The target is a BrnT family toxin from Alphaproteobacteria.

Target sequence: MKIKGIYWDDGNISHCQKHGVSIAEIEYVLHRVEFRIPDPFPNEPRYRTAGETAEGRYVFIVYMEYTKDDEMYLRPISTRYMHRKEIKKYEQFKKTMDKSTN

Starting antibody Fv, numbered sequentially along each chain: VH: QVKLVQSGAEVKKPGASVKVSCKASGYDITDYPTAWVRQAPGQGLEWIGEIDAGYGLTNYAQKFQGRATMTADTSTSTVYMELSSLRSEDTAVYYCARSLWLLGLFLVWGQGTTVTVSS VL: DIQMTQSPSSLSASVGDRVTITCQASQDISNDLNWYQQKPGKAPKLLIYYKGRRASGVPSRFSGSGSGTDYTFTISSLQPEDIATYYCQQFYRYPFTFGGGTKVEIK

Backbone model:
Amino acid sequence: MKIKGIYWDDGNISHCQKHGVSIAEIEYVLHRVEFRIPDPFPNEPRYRTAGETAEGRYVFIVYMEYTKDDEMYLRPISTRYMHRKEIKKYEQFKKTMDKSTN
Amino acid sequence: QVKLVQSGAEVKKPGASVKVSCKASGYDITDYPTAWVRQAPGQGLEWIGEIDAGYGLTNYAQKFQGRATMTADTSTSTVYMELSSLRSEDTAVYYCARSLWLLGLFLVWGQGTTVTVSS
Amino acid sequence: DIQMTQSPSSLSASVGDRVTITCQASQDISNDLNWYQQKPGKAPKLLIYYKGRRASGVPSRFSGSGSGTDYTFTISSLQPEDIATYYCQQFYRYPFTFGGGTKVEIK
Repeated sequence: MKIKGIYWDDGNISHCQKHGVSIAEIEYVLHRVEFRIPDPFPNEPRYRTAGETAEGRYVFIVYMEYTKDDEMYLRPISTRYMHRKEIKKYEQFKKTMDKSTN
Repeated sequence: QVKLVQSGAEVKKPGASVKVSCKASGYDITDYPTAWVRQAPGQGLEWIGEIDAGYGLTNYAQKFQGRATMTADTSTSTVYMELSSLRSEDTAVYYCARSLWLLGLFLVWGQGTTVTVSS
Repeated sequence: DIQMTQSPSSLSASVGDRVTITCQASQDISNDLNWYQQKPGKAPKLLIYYKGRRASGVPSRFSGSGSGTDYTFTISSLQPEDIATYYCQQFYRYPFTFGGGTKVEIK
């Protein structure tokens, strides 16, 4: 999927950082989306993804696809660092997928 | 050792309900959604919906909304799918399958449960 | 709902032939596409996920490619054990939907 960039507006910029994940961390992960799944939310197509920041921390991101001027953006909705159980699940998921990609 | 074992074959009359069980072993059913997929004789695969027992969420294809009900019993590691108001076109093999966390794919499937609806 | 149109519905080929199956989505699905193999009386088996990644233990003769709405599944050299029906499946939006299937036989 080719995207123009990450879309920020007054509606998402404070909300996405309220759990301590920085804009730089969010953008790093969203430019490197490898895996995603639809997030069931009424009346709005959202996606869930997860990734590792440049500093090695694990984040969970809910975002939507956003079209502006015929260009595709990713618009973050909420973000947070993973809890310990989620990190284990993510590492197991990645191990399964890395084995499958060889 | 991730494994899904389903309940046995069912024969039902039109208008009845059926409840199929899917017992998971080797993982915690609250960690991954469980999907239900059916296949009518000689036909393709049809996604019915899924249950995410960890978040308490269900998601049904519109076609099954109001007739399908998915539940989970975490103490027995078992997911259930109930289909009501059965018709002959509901005759199918019903599969449960584990979804992966960040991909909508089905790596682990149950063996299937044949449900036959006939007069 | 996203319609998945799979072609052909059936085919016959000789051992060693290259087999190509196509799947067309009714809208762009951004590579959110999987391929399954199903043998009679058995549950489907995942072969290819995210358009082109092979699942663990899947022989290298199976591959997938494509983008947007058009996706292709290839068996580079058909083997007798590849007799099965093959399905594509999208996971871009709920409900997840499957193609109609392609039955592959040896002539």

All structures and binding outcomes here are predicted rather than measured.

## Heavy-chain T30E and D31L

Is there any binding penalty from heavy-chain T30E and D31L?

Prediction: None; it's a bonus. E30 takes over D31's salt bridge to target K85, while L31 lies against target K88, K89 and Q92. Heavy-chain D52 also gains a salt bridge to target K89. The pair plausibly suits both the charged tips and greasy stems of these lysines. This variant becomes the parent, the design that further replacements build on.

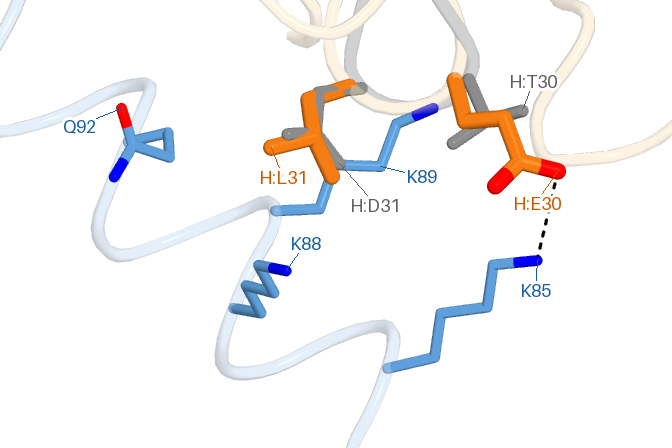
Heavy-chain T30E and D31L near target K85, K88, K89 and Q92, with old side chains gray (overlaid on the new pose), new ones orange and target residues blue. Here and below, any dashes link polar atoms that lie close in one sampled model; a bond that most other predictions lack is treated as absent in the text.

## Light-chain F91D and R93V

Is binding impaired by light-chain F91D and R93V?

Prediction: Yes, severely. In the parent, R93 touches target P45 and hydrogen-bonds to target Y47, while F91 makes little contact. The variant cannot be placed reliably, so losing that bond is only a possible cause.

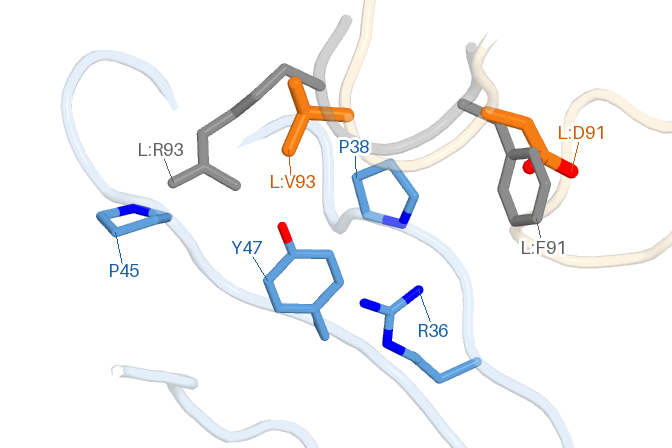
Light-chain F91D and R93V on the parent's pose, near target R36, P38, P45 and Y47.

## Heavy-chain D28N, E30T, L31D and L103P

Is combining heavy-chain D28N, E30T, L31D and L103P affinity-enhancing, affinity-reducing or neutral?

Prediction: Strongly affinity-reducing. No dependable pose emerges. The variant undoes the earlier helpful pair, and proline may distort the loop where L103 meets target F35 and M97.

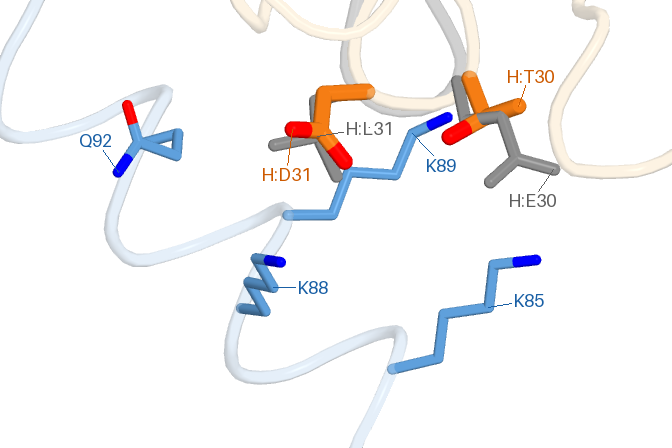
Heavy-chain E30T and L31D on the parent's pose, near target K85, K88, K89 and Q92.

## Heavy-chain D52S, light-chain Y94S

What verdict would you give heavy-chain D52S with light-chain Y94S?

Prediction: Unfavourable; binding drops sharply. The variant's placement is uncertain, but serine has neither D52's charge for target K89 nor Y94's ring for target P38 and P40. Either loss could matter.

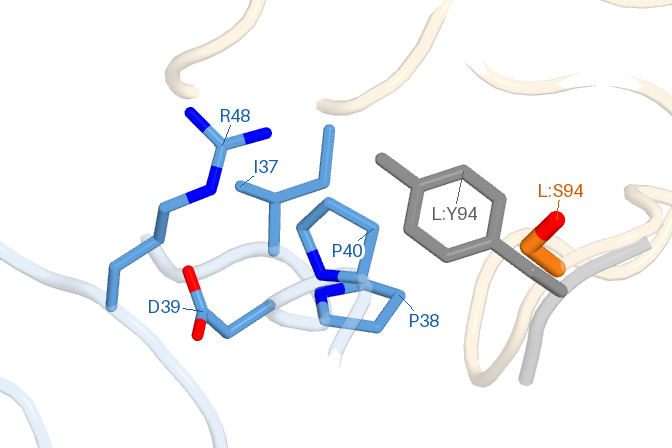
Light-chain Y94S on the parent's pose, near target P38, P40 and R48.

## Heavy-chain Y32F

Up, down or flat: where does heavy-chain Y32F send binding?

Prediction: Up. The ring still rests against target Q92 and T96 but gives up its hydrogen bonds, and heavy-chain R98 now bonds to that threonine. Packing appears to matter more here than the hydroxyl. F32 joins the parent.

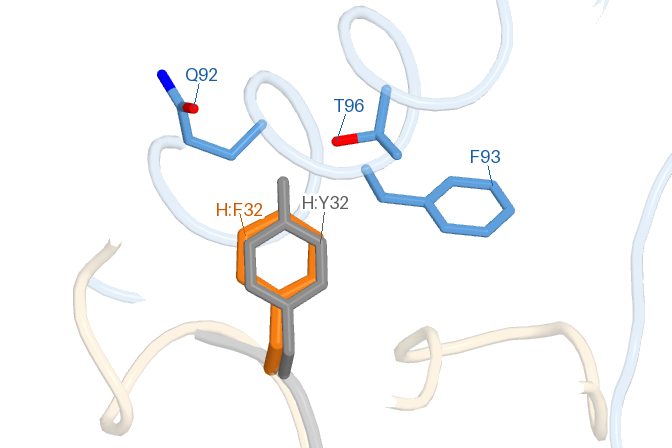
Heavy-chain Y32F beside target Q92, F93 and T96.

## Heavy-chain L31D, F32Y and L100P, light-chain Y92H

Any binding penalty from heavy-chain L31D, F32Y and L100P with light-chain Y92H?

Prediction: Yes, a large one. D31 regains its salt bridge to target K85, but Y32 and P100 lose steady contact with the target helix carrying Q92, F93 and T96. H92 bonds to target Y47 but not E65. Reduced helix packing is a likely contributor.

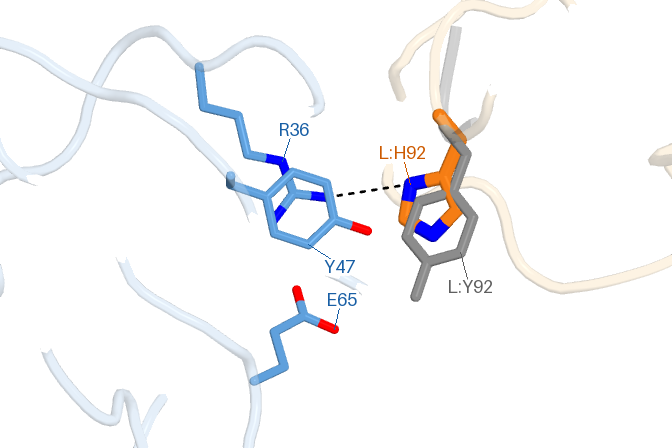
Light-chain Y92H beside target R36, Y47 and E65.

## Light-chain Y92I

Is binding impaired by light-chain Y92I?

Prediction: No, it's roughly preserved. Isoleucine stays against target Y47 while dropping the hydrogen bonds to target Y47 and E65, suggesting that those bonds are dispensable. The parent keeps Y92.

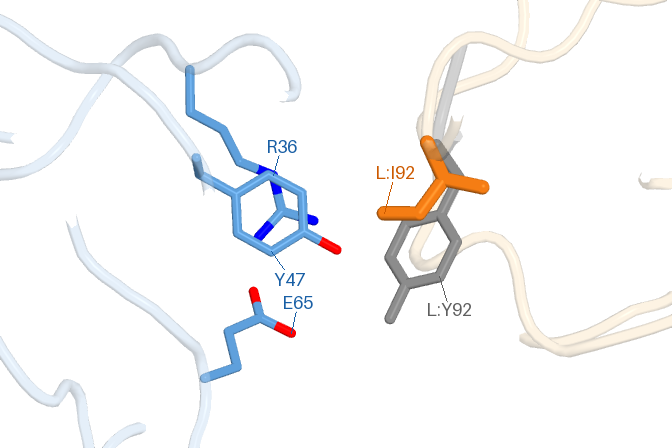
Light-chain Y92I beside target R36, Y47 and E65.

## Heavy-chain W101F

Would you class heavy-chain W101F as affinity-enhancing, affinity-reducing or neutral?

Prediction: Strongly affinity-reducing. W101 sits in a largely hydrophobic patch formed by target A50, F60, M82, K89 and Y90. The variant has no reliable pose; in this parent's loop, a smaller ring may fill the space poorly.

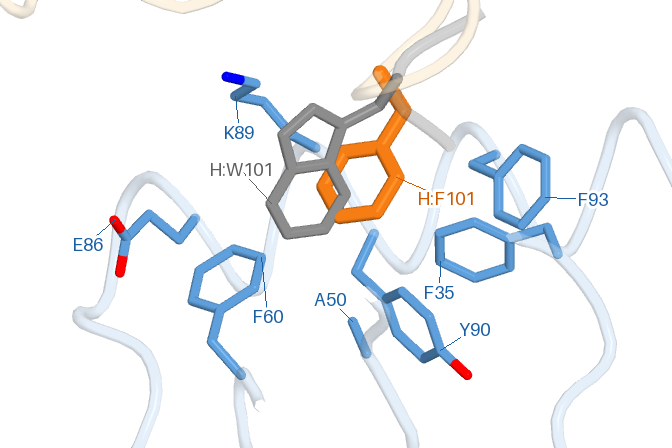
Heavy-chain W101F among target A50, F60, K89 and Y90.

## Heavy-chain L100P

What is your verdict on heavy-chain L100P?

Prediction: Unfavourable; binding falls steeply. L100 leans on target F93 and T96. The variant's contacts are uncertain, but proline shortens the side chain and constrains the backbone, either of which could unseat the loop.

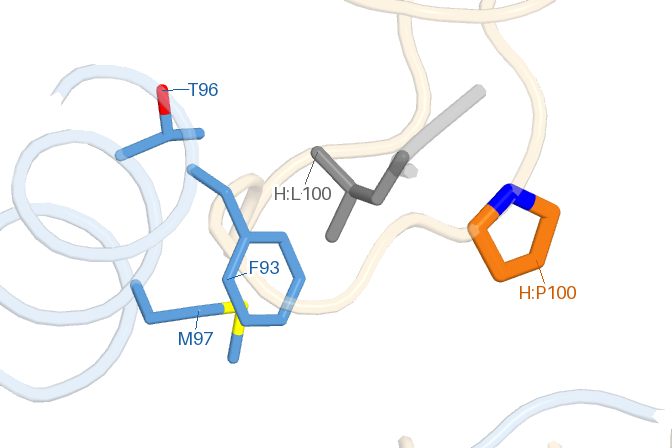
Heavy-chain L100P on the parent's pose, near target F93, T96 and M97.

## Heavy-chain L31D, F32Y and S99T, light-chain Y92H

Does binding go up, down or stay flat with heavy-chain L31D, F32Y and S99T plus light-chain Y92H?

Prediction: Far down. D31 trades packing for a salt bridge to target K88, Y32 only grazes the helix, and heavy-chain R98 loses its bond to target T96. H92 retains target Y47, and heavy-chain position 99 has no steady contact either way. Lost helix packing again looks costly, though no replacement is isolated.

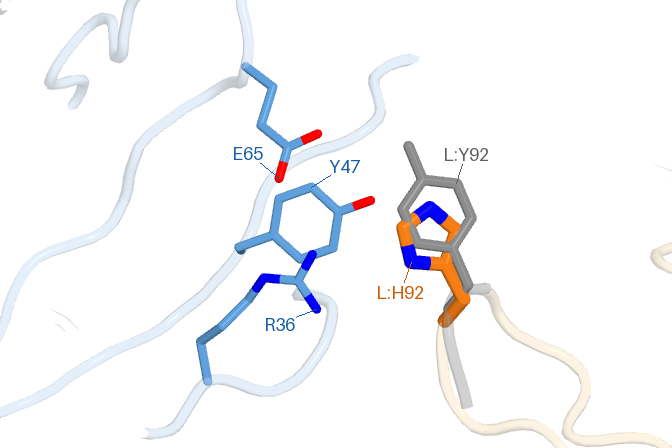
Light-chain Y92H near target R36, Y47 and E65.

## Heavy-chain P33T, W101F and L103I, light-chain Y92N

Is there a binding penalty from heavy-chain P33T, W101F and L103I with light-chain Y92N?

Prediction: None; binding improves. F101 keeps most of tryptophan's neighbours, losing target A50 and adding target F93. I103 retains target F35, F93 and M97, N92 hydrogen-bonds to target Y47, and T33 has no steady contact. Elsewhere, heavy-chain G54 gains a backbone hydrogen bond to target K85, and heavy-chain L102 reaches target F35.

Since W101F alone fares badly, its companions presumably help the smaller ring fit, but the contacts don't show which. All four enter the parent.

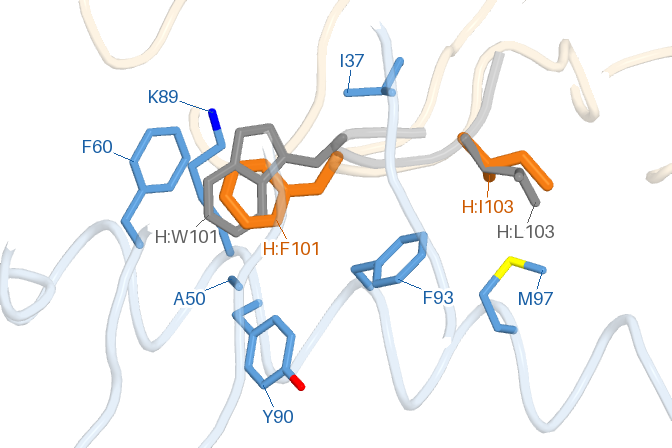
Heavy-chain W101F and L103I among target F60, Y90, F93 and M97.

## Heavy-chain L31I, light-chain Y49G, Y50R and Y94F

Is binding impaired by heavy-chain L31I with light-chain Y49G, Y50R and Y94F?

Prediction: Yes, badly. No trustworthy pose is found. Glycine removes the ring that meets target M97 and T101, and R50 may be repelled by target R36. The two milder replacements could also contribute.

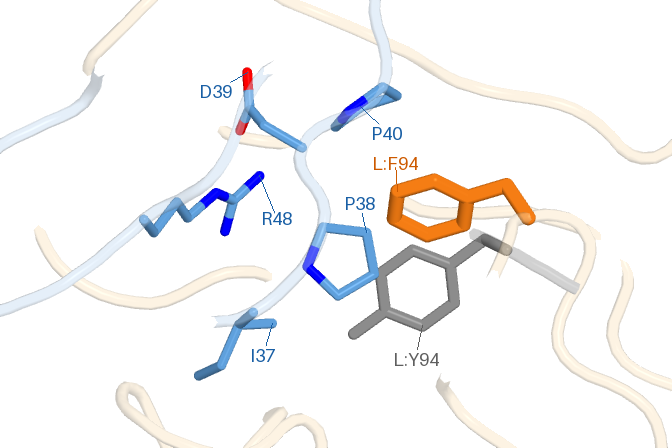
Light-chain Y94F beside target P38, D39 and P40.

## Heavy-chain R98S, light-chain R53E

Is heavy-chain R98S with light-chain R53E affinity-enhancing, affinity-reducing or neutral?

Prediction: Strongly affinity-reducing. R98 merely brushes target T96, as R53 does target F35, and the variant cannot be placed reliably. These contacts don't explain the drop.

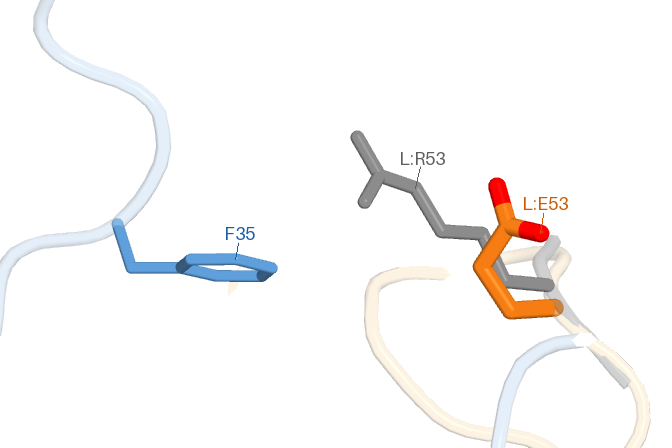
Light-chain R53E on the parent's pose, near target F35.

## Heavy-chain Y55F

What verdict does heavy-chain Y55F earn?

Prediction: Neutral; binding is about flat. The ring stays against target K85 and K89 and adds target E86, so the hydroxyl seems unnecessary. The parent keeps Y55.

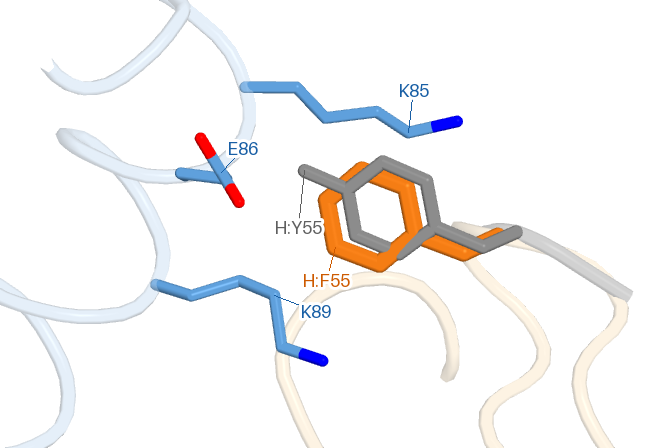
Heavy-chain Y55F beside target K85, E86 and K89.

## Heavy-chain N59F, light-chain Y50I

Up, down or flat: how does binding respond to heavy-chain N59F with light-chain Y50I?

Prediction: Down, by a lot. F59 finds no steady partner. I50 still touches target F35 but loses tyrosine's hydrogen bond to the backbone of target R36, which may account for part of the loss.

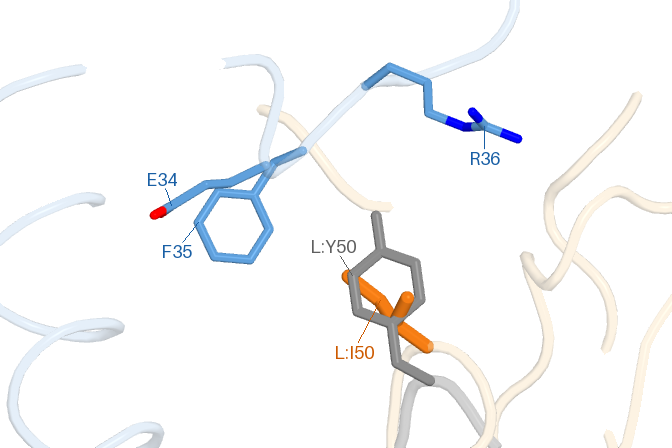
Light-chain Y50I beside target E34, F35 and R36.

## Heavy-chain Y55W, light-chain S56Q

Any binding penalty from heavy-chain Y55W with light-chain S56Q?

Prediction: Yes, a steep one. W55 leaves target K85 and K89 for E86, and Q56 loses serine's hydrogen bonds to the target backbone at K99 and S100. Heavy-chain L102 also loses its backbone bond to target R36. The added bulk may shift the fit.

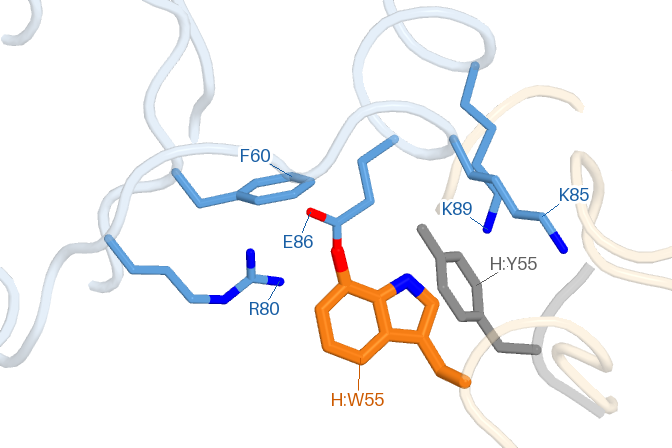
Heavy-chain Y55W beside target K85, E86 and K89.

## What this target wants

The best design carries heavy-chain T30E, D31L, Y32F, P33T, W101F and L103I with light-chain Y92N, and is predicted to bind far better than the start.

Final sequence: VH: QVKLVQSGAEVKKPGASVKVSCKASGYDIELFTTAWVRQAPGQGLEWIGEIDAGYGLTNYAQKFQGRATMTADTSTSTVYMELSSLRSEDTAVYYCARSLFLIGLFLVWGQGTTVTVSS VL: DIQMTQSPSSLSASVGDRVTITCQASQDISNDLNWYQQKPGKAPKLLIYYKGRRASGVPSRFSGSGSGTDYTFTISSLQPEDIATYYCQQFNRYPFTFGGGTKVEIK

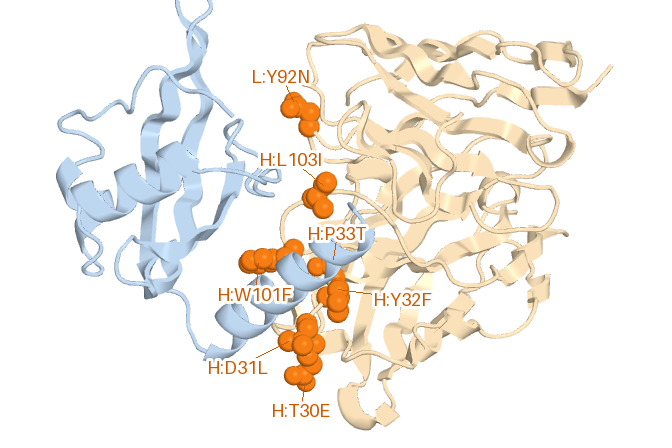
The final complex, with the target pale blue, the binder pale orange and changed side chains as orange spheres.

The predictions favour hydrophobic side chains at heavy-chain 100 to 103, covering target F35, F60, Y90, F93 and M97. Along the target's lysine-rich helix, they favour acids at heavy-chain 30 and 52, leucine at 31, phenylalanine at 32, and tyrosine or phenylalanine at 55.

On the light chain, the favoured design pairs D32 with target R36, sets tyrosines at 49, 50 and 94 against target M97, F35 and P38 respectively, and keeps a small hydrogen-bonding serine at 56. Light-chain 92 tolerates several side chains.

The predictions argue against proline in the hydrophobic heavy-chain loop and against heavy-chain W101F alone. From grouped replacements, they also caution against stripping light-chain rings, enlarging heavy-chain 55 and light-chain 56 together, or removing both heavy-chain R98 and light-chain R53, however slight their contacts look.